The target is methylated-DNA--[protein]-cysteine S-methyltransferase.

Target sequence: MDFKEKCYKLVKKIPKGKITTYKEIAEALGTKGYRAVGNALHNNPNLVVIPCHRVVKSNGEVGGYVEGIERKIELLKKEGIPIKNNRIINFEKYFFRLNKKFK

Starting minibinder sequence: NEEEEEEEELLEELIEQDEMAWEIGEEKAKELGFSKKERKKLERYIDNFLEDNQDVAGPEEFFKIFFPYLEKKIKIILKERQ

The predicted pose of the binder on its target:
Amino acid sequence: MDFKEKCYKLVKKIPKGKITTYKEIAEALGTKGYRAVGNALHNNPNLVVIPCHRVVKSNGEVGGYVEGIERKIELLKKEGIPIKNNRIINFEKYFFRLNKKFK
Amino acid sequence: NEEEEEEEELLEELIEQDEMAWEIGEEKAKELGFSKKERKKLERYIDNFLEDNQDVAGPEEFFKIFFPYLEKKIKIILKERQ
């Protein structure tokens, strides 16, 4: 399974109404390849099945999205995640921990 | 297919660059004799850099911004040293 397929498998585990981070995904894969994770998610072939909008930055910023940051914010808000000034409010409440769940 | 192969090569290159940035930071911490607390601060700075610069393409552009960033953060850590 190549790197992007591993990323997508982990992203599929993020429940509706929860978020994780590029750092959390990379560390679950045993790497510091944070940019590679971001690139793989930007090239997501199926936004319906692979919920890349649930992956944000560790500093609480929403981050980029293949369909633009406004759409990402819209999707997150529909899932009950509060966002102000492009930042997740009460980040720790919505954080989903992967804990190297790949394998 | 050729497009999937090129994408995988790009991802591997990005992984190598990020891993190299970490190795450089670790080598600097060793060279400067950073304490456990100082190493943790530097690691956090590098983590933030990697997450903040996800859109930076190519190794030349990446390291052109990484080295000044790293130097600045190391100076901050050294100023806080007793």
């Amino acid at each position: 399974m190549d790197f992007k397929e591993k990323c997508y498998k982990l992203v599929k585990k993020i429940p509706k109404g929860k978020i994780t981070t590029y750092k959390e995904i990379a560390e679950a894969l045993g790497t510091k390849g944070y940019r590679a994770v971001g690139n793989a998610l930007h090239n997501n072939p199926n936004l319906v099945v692979i919920p890349c909008h649930r992956v944000v930055k560790s500093n609480g910023e929403v981050g980029g999205y293949v369909e633009g940051i406004e759409r990402k914010i819209e999707l997150l808000k529909k899932e009950g995640i509060p966002i102000k000034n492009n930042r997740i409010i009460n980040f720790e409440k919505y954080f989903f921990r992967l804990n190297k769940k790949f394998k | 297919n050729e497009e999937e192969e090129e994408e995988e090569e790009l991802l591997e290159e990005l992984i190598e660059q990020d891993e190299m940035a970490w190795e450089i930071g670790e080598e600097k911490a060793k060279e400067l004799g950073f304490s456990k607390k100082e190493r943790k601060k530097l690691e956090r700075y590098i983590d933030n850099f990697l997450e903040d610069n996800q859109d930076v393409a190519g190794p030349e552009e990446f390291f052109k911004i990484f080295f000044p960033y790293l130097e600045k953060k190391i100076k901050i850590i050294l100023k806080e040293r007793q």

Every structure and binding outcome here is a prediction from a modeled interface, not a measurement.

## Candidate 1: E19D

The starting design is the first template. In its helix 1, E19 hydrogen-bonds to target T31 and the backbone of K32, and also rests against K32. E19D shortens this side chain by one carbon.

The variant's predicted affinity sinks below the template's, so E19 stays. The model cannot place the binder reliably, leaving the new contacts unknown. Perhaps aspartate is too short to reach the same partners.

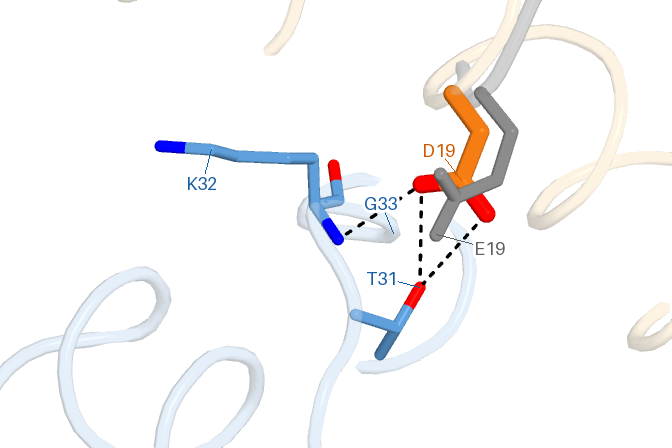
E19D beside target T31, K32 and G33, with the old side chain gray, the new one orange and target residues blue. The close-ups each come from a single predicted structure, whose polar contacts are dashed; a bond that most other predictions lack is treated as absent in the text.

## Candidate 2: F62K

Binder F62, in helix 3, lies against target R35. F62K exchanges its ring for a flexible, positive side chain.

The predicted outcome for engagement of the target is a large loss, and the edit is dropped. No dependable binding geometry emerges. Losing the ring's packing is a plausible cause, possibly compounded by repulsion between lysine and arginine.

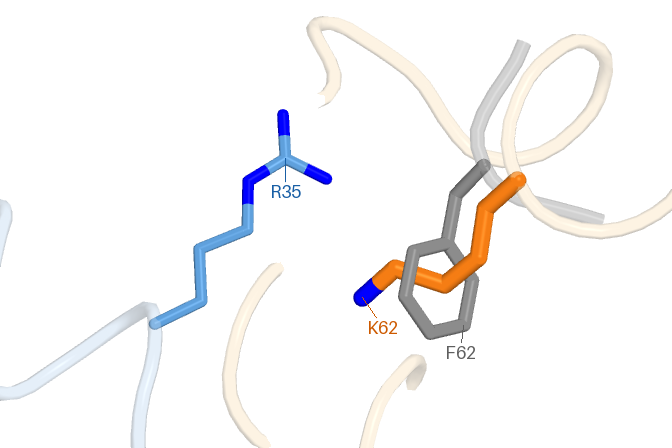
F62K beside target R35.

## Candidate 3: E7F and Q54W

Binder E7, in helix 1, forms a salt bridge with target K4 and a hydrogen bond to N43. Binder Q54, in a loop, leans on target R35. E7F and Q54W make both positions aromatic.

In this variant, the binder's modeled hold on the target is far stronger, and it becomes the template. F7 packs against target K4, N39, A40 and N43. W54 spreads over target R35, G38, N39 and H42, and its backbone hydrogen-bonds to N39. Binder E8 gains packing on target F3 and hydrogen bonds to the F3 and K4 backbone, while binder L11 loses contact with N39. The rings probably help by burying more of the target's helical surface, though neither edit can be credited alone.

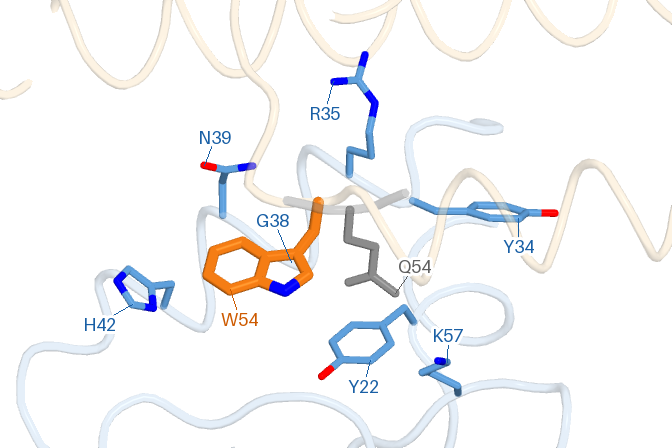
Q54W among target Y22, Y34, R35, G38, N39, H42 and K57.

## Candidate 4: K72E

K72E reverses a charge in binder helix 3, where K72 has no lasting contact with the target.

The variant's predicted grip is hardly tighter or looser than before, so the template stands. E72 finds no steady partner either, which likely explains the indifference.

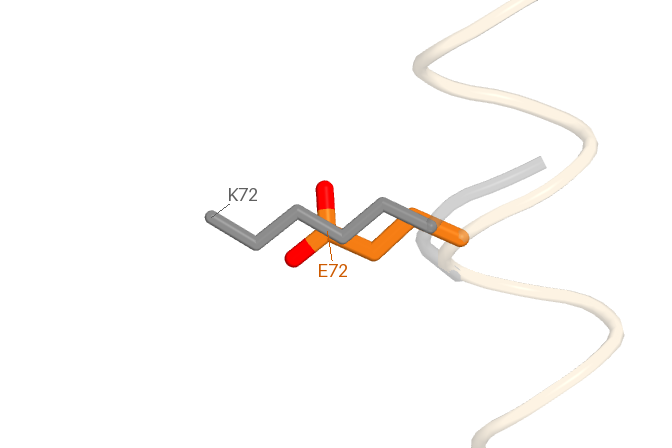
K72E, with no target residue near enough to draw.

## Candidate 5: E8N

Binder E8, in helix 1, touches target D2 and F3 and hydrogen-bonds to the backbone of F3 and K4. Its negative charge sits close to that of D2. E8N makes it shorter and neutral.

Predicted affinity stays about level with the template's, and E8 remains. N8 touches and hydrogen-bonds to target D2 but gives up the backbone bonds and F3. Binder E4 now packs on target K4, near the like-charged target E5, and binder W22 loses contact with target Y34. Gains and losses may roughly cancel.

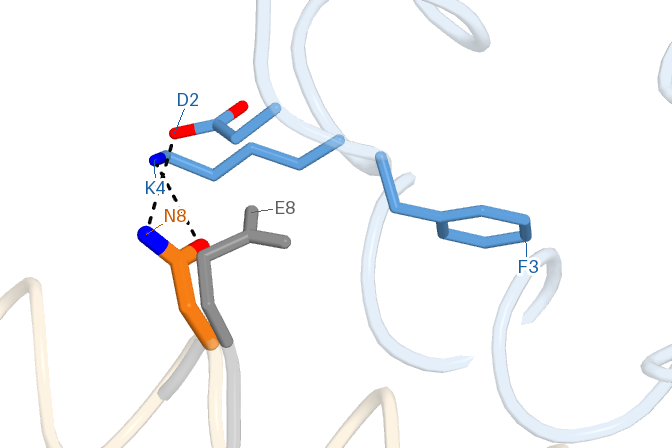
E8N beside target D2, F3 and K4.

## Candidate 6: E4K

Binder E4, in helix 1, forms a salt bridge with target K4 while lying near the negative D2. E4K reverses its charge.

For engagement of the target, the computed result is a loss, and the edit is discarded. The new lysine pairs with target E5 but sits near the positive target K4, and binder W22 again loses target Y34. The new salt bridge apparently does not repay turning an attraction into a repulsion.

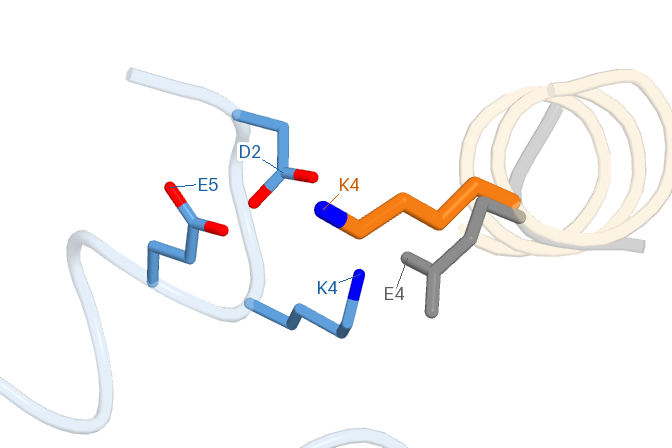
Binder edit E4K beside target D2, K4 and E5.

## Candidate 7: D18E

Binder D18, in helix 1, nestles against target G33 and R35, hydrogen-bonds to the backbone of Y34 and R35, and forms a salt bridge with R35. D18E adds one carbon.

The binder's predicted hold is much weaker, so D18 stays. E18 keeps the backbone bonds and adds packing on target Y34, but the salt bridge disappears, as does the bond from binder E19 to target T31. The site seems to need a carboxylate at just the reach of aspartate.

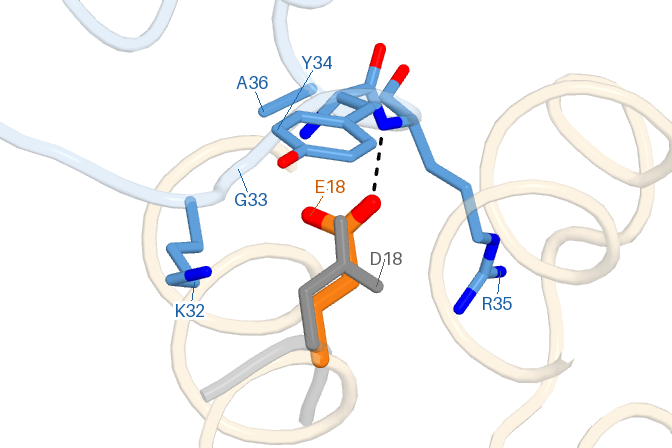
D18E beside target K32, G33, Y34, R35 and A36.

## Candidate 8: E51D

Binder E51, in helix 2, packs against target Y22, Y34, K57 and S58. It hydrogen-bonds to the S58 side chain and to the backbone of K23 and S58. E51D shortens it.

The variant's modeled grip is looser than before, and the template is kept. D51 retains only the hydrogen bonds to target S58. Glutamate's extra length probably lets it span partners that aspartate cannot reach together.

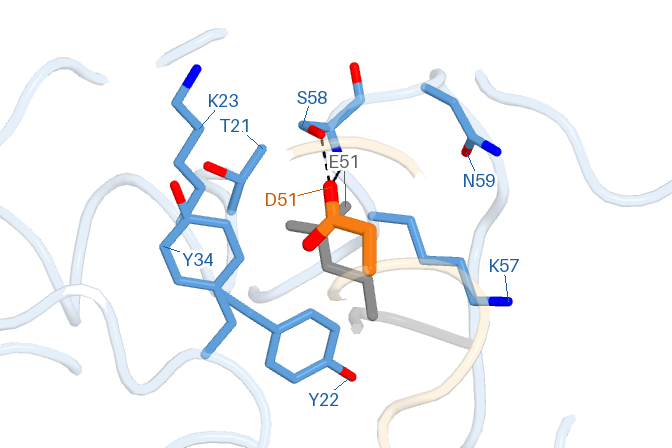
E51D among target Y22, K23, Y34, K57 and S58.

## Candidate 9: P68K

Binder P68 lies within helix 3 and makes no persistent target contact. P68K replaces it with lysine.

Predicted affinity rises above the template's, and this candidate becomes the new template. K68 has no steady partner either, and the backbone of binder V56 loses a hydrogen bond to target R35, so the contacts do not explain the gain. One possibility is that removing a proline, which interrupts helical hydrogen bonding, steadies helix 3.

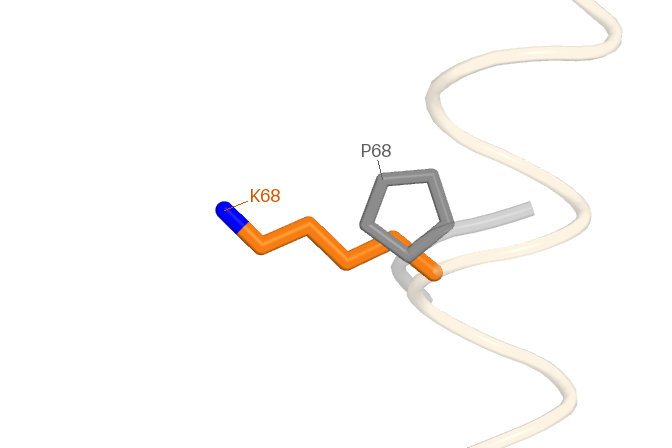
P68K, with no target residue close enough to show.

## Candidate 10: F62E

F62E puts a negative charge in binder helix 3, in place of the ring that rests on target R35.

The expected effect on engagement is a large loss, and F62 is retained. E62 forms a salt bridge with R35, but the packing there is gone, and binder F7 and W54 both stop packing on target N39. Since either charge fares badly at position 62, the ring's broad nonpolar face is probably what matters.

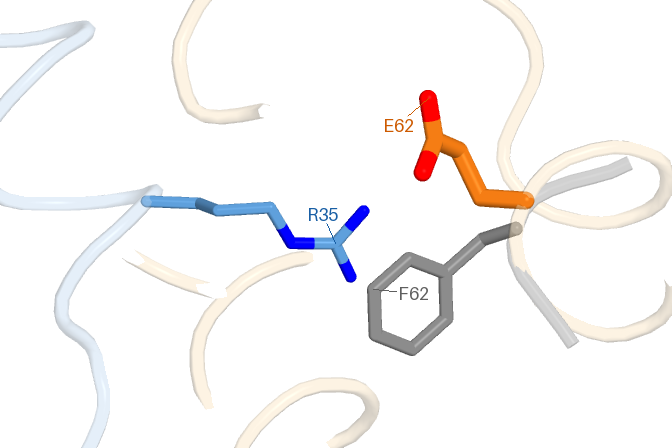
F62E beside target R35.

## Candidate 11: K75E

Binder K75, in helix 3, has no regular partner on the target. K75E reverses its charge.

In this variant, the computed hold is essentially unchanged, and the edit is not carried forward. E75 also makes no lasting contact, so its charge presumably matters little to the interface.

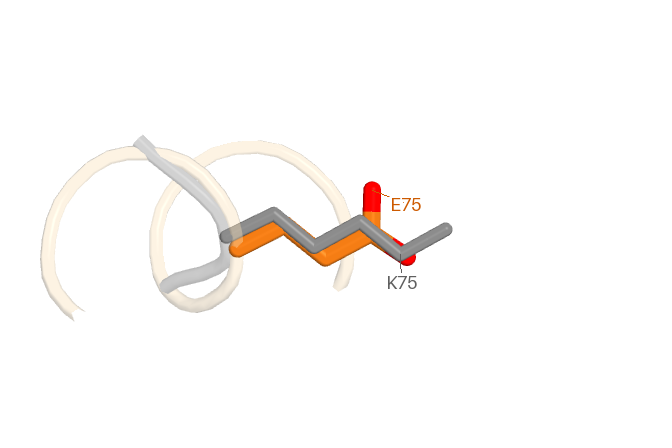
K75E, with no target residue within drawing range.

## Candidate 12: L11F

Binder L11, in helix 1, fits against target F3 and A36. L11F enlarges this hydrophobic side chain.

The predicted grip is far looser than before, so L11 stays. F11 keeps both partners and reaches target K4, N39 and A40, exactly the residues that binder F7 now loses. The rings, one helical turn apart, appear to compete for the same surface.

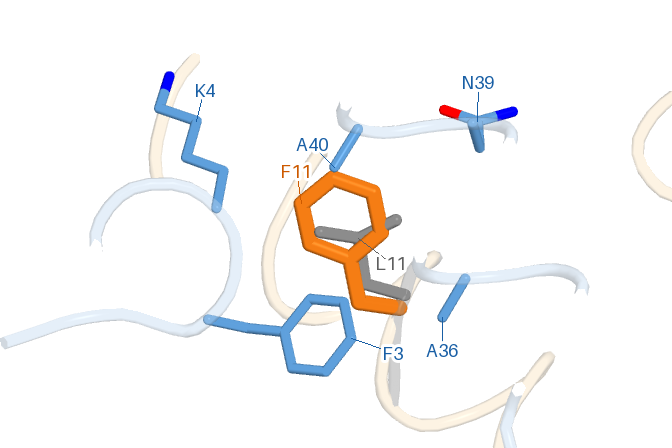
L11F among target F3, K4, A36, N39 and A40.

## Candidate 13: W22F

In the current template, binder W22 in helix 1 rests on target K32. W22F substitutes a smaller aromatic side chain.

Modeled affinity climbs above the template's, and the variant takes over as template. F22 packs against both target K32 and Y34, although binder E19 loses its bond to the K32 backbone. The smaller ring may settle more readily against Y34, which tryptophan reaches only in some models.

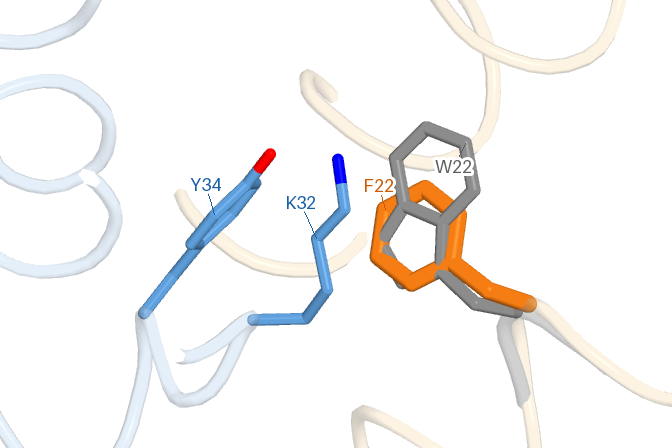
W22F beside target K32 and Y34.

## Candidate 14: I15E and Q17I

In binder helix 1, I15 packs against target F3, G33 and A36, and Q17 hydrogen-bonds to target R35. I15E introduces a charge, while Q17I removes a polar group.

The predicted outcome for engagement is a heavy loss, and neither edit is kept. E15 touches target T31 and G33 and hydrogen-bonds to T31, leaving F3 and A36. I17 only grazes R35. Binder E19 loses its bond to target T31, and binder E51 its packing on target Y34. Uncovering the hydrophobic patch and removing the bond to R35 could both contribute, in unknown shares.

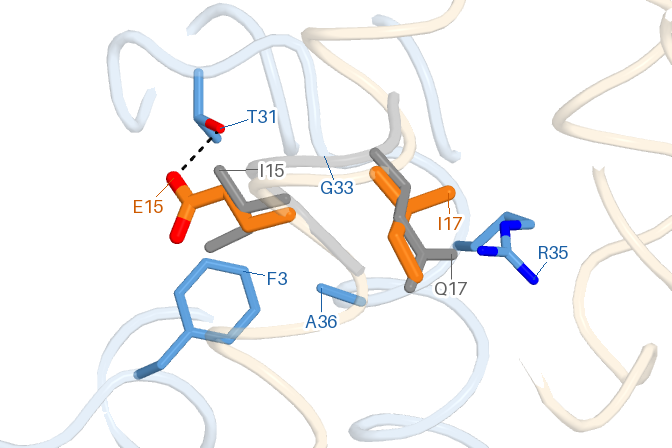
I15E and Q17I among target F3, T31, G33, R35 and A36.

## Candidate 15: V56R

Binder V56, in the loop after helix 2, only brushes target R35. V56R installs a long, positive side chain.

The binder's expected hold is about the same, so the template stands. R56 hydrogen-bonds to target N39, while binder W54 loses its packing on target R35. One change plausibly offsets the other.

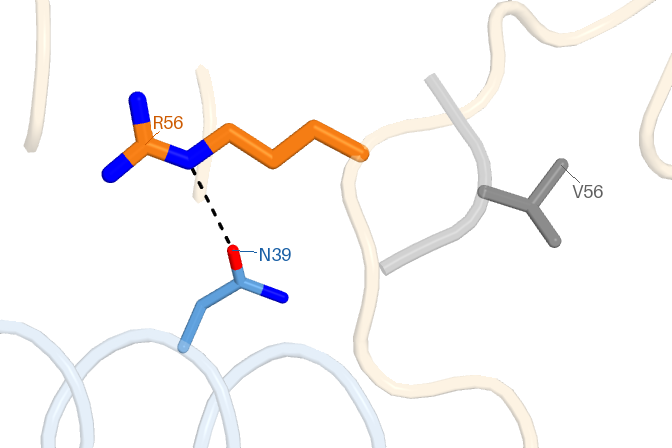
V56R beside target N39, with the old binder laid onto the new pose.

## Candidate 16: E19D and D47L

Binder E19, in helix 1, hydrogen-bonds to target T31 and touches K32. Binder D47, in helix 2, packs against target K23 and Y34, with a salt bridge to the first and a hydrogen bond to the second. E19D shortens one acid, and D47L makes the other nonpolar.

The variant's computed grip is looser than before, and both edits are dropped. D19 scarcely reaches target K32. L47 packs on target K23, Y34 and S58 without the polar bonds, and binder E51 loses target Y22 and Y34. Lost polar contacts are a likely cause, but E19D alone is unfavorable in the starting design, so the effect of D47L remains uncertain.

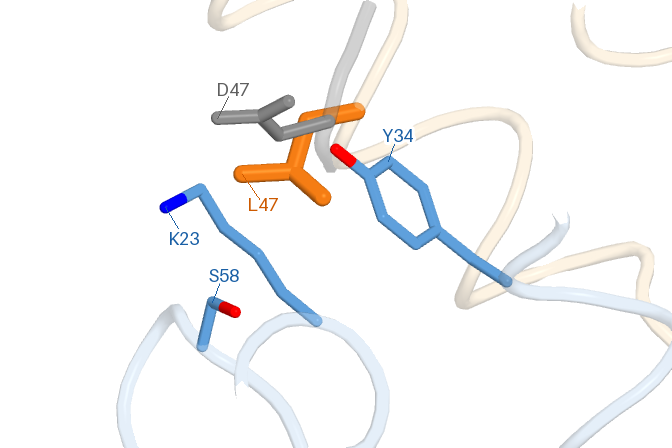
D47L beside target K23, Y34 and S58.

## Candidate 17: F7R

Binder F7, in helix 1, covers target K4, N39, A40 and N43. F7R replaces it with arginine.

Predicted affinity falls far below the template's, so F7 stays. R7 merely skims target N39 and N43. Binder L11 regains contact with N39, but the backbone of binder W54 loses its bond to that residue. This patch seems to suit a flat hydrophobic ring better than a charged side chain.

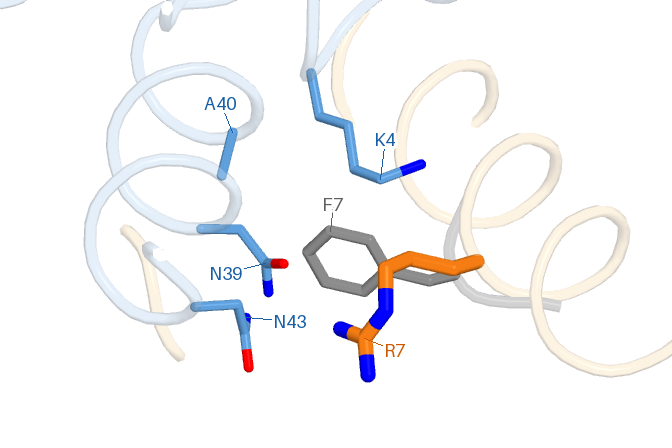
F7R beside target K4, N39, A40 and N43.

## The resulting design

The best design overall is candidate 13, which carries E7F, W22F, Q54W and P68K. Its interface is modeled with confidence, and it is predicted to bind far better than the starting design.

Final sequence: NEEEEEFEELLEELIEQDEMAFEIGEEKAKELGFSKKERKKLERYIDNFLEDNWDVAGPEEFFKIFFKYLEKKIKIILKERQ

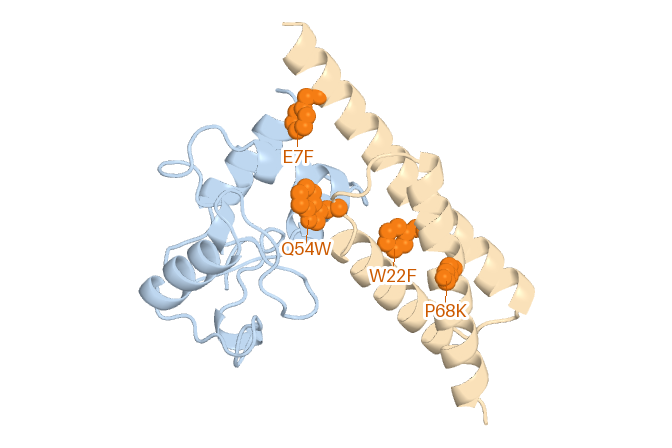
The final complex, with the target pale blue, the binder pale orange and side chains that differ from the start as orange spheres.

## What this target wants

The predictions favor a binder that surrounds target Y34 and R35 and covers the neighboring helical surface. Aromatic side chains suit binder positions 7, 54 and 62, although W54 is tested only alongside F7, and phenylalanine is preferred to tryptophan at 22. Binder L11, L14 and I15 supply aliphatic packing around target A36. Among the binder's acids, length matters as well as charge: the models favor aspartate at 18 and glutamate at 19 and 51. Binder Q17, D47 and D52 add polar links to target R35, K23 and K57, respectively, though none is tested alone. Outside the interface, lysine is favored over proline at 68, while charge reversals at 72 and 75 change little.

The predictions argue against replacing the binder's rings at 7 or 62 with charged side chains, even when a salt bridge results. They also disfavor crowding F7 with a ring at 11, placing lysine at binder position 4 near the target's K4, and combining an acid at 15 with a nonpolar residue at 17.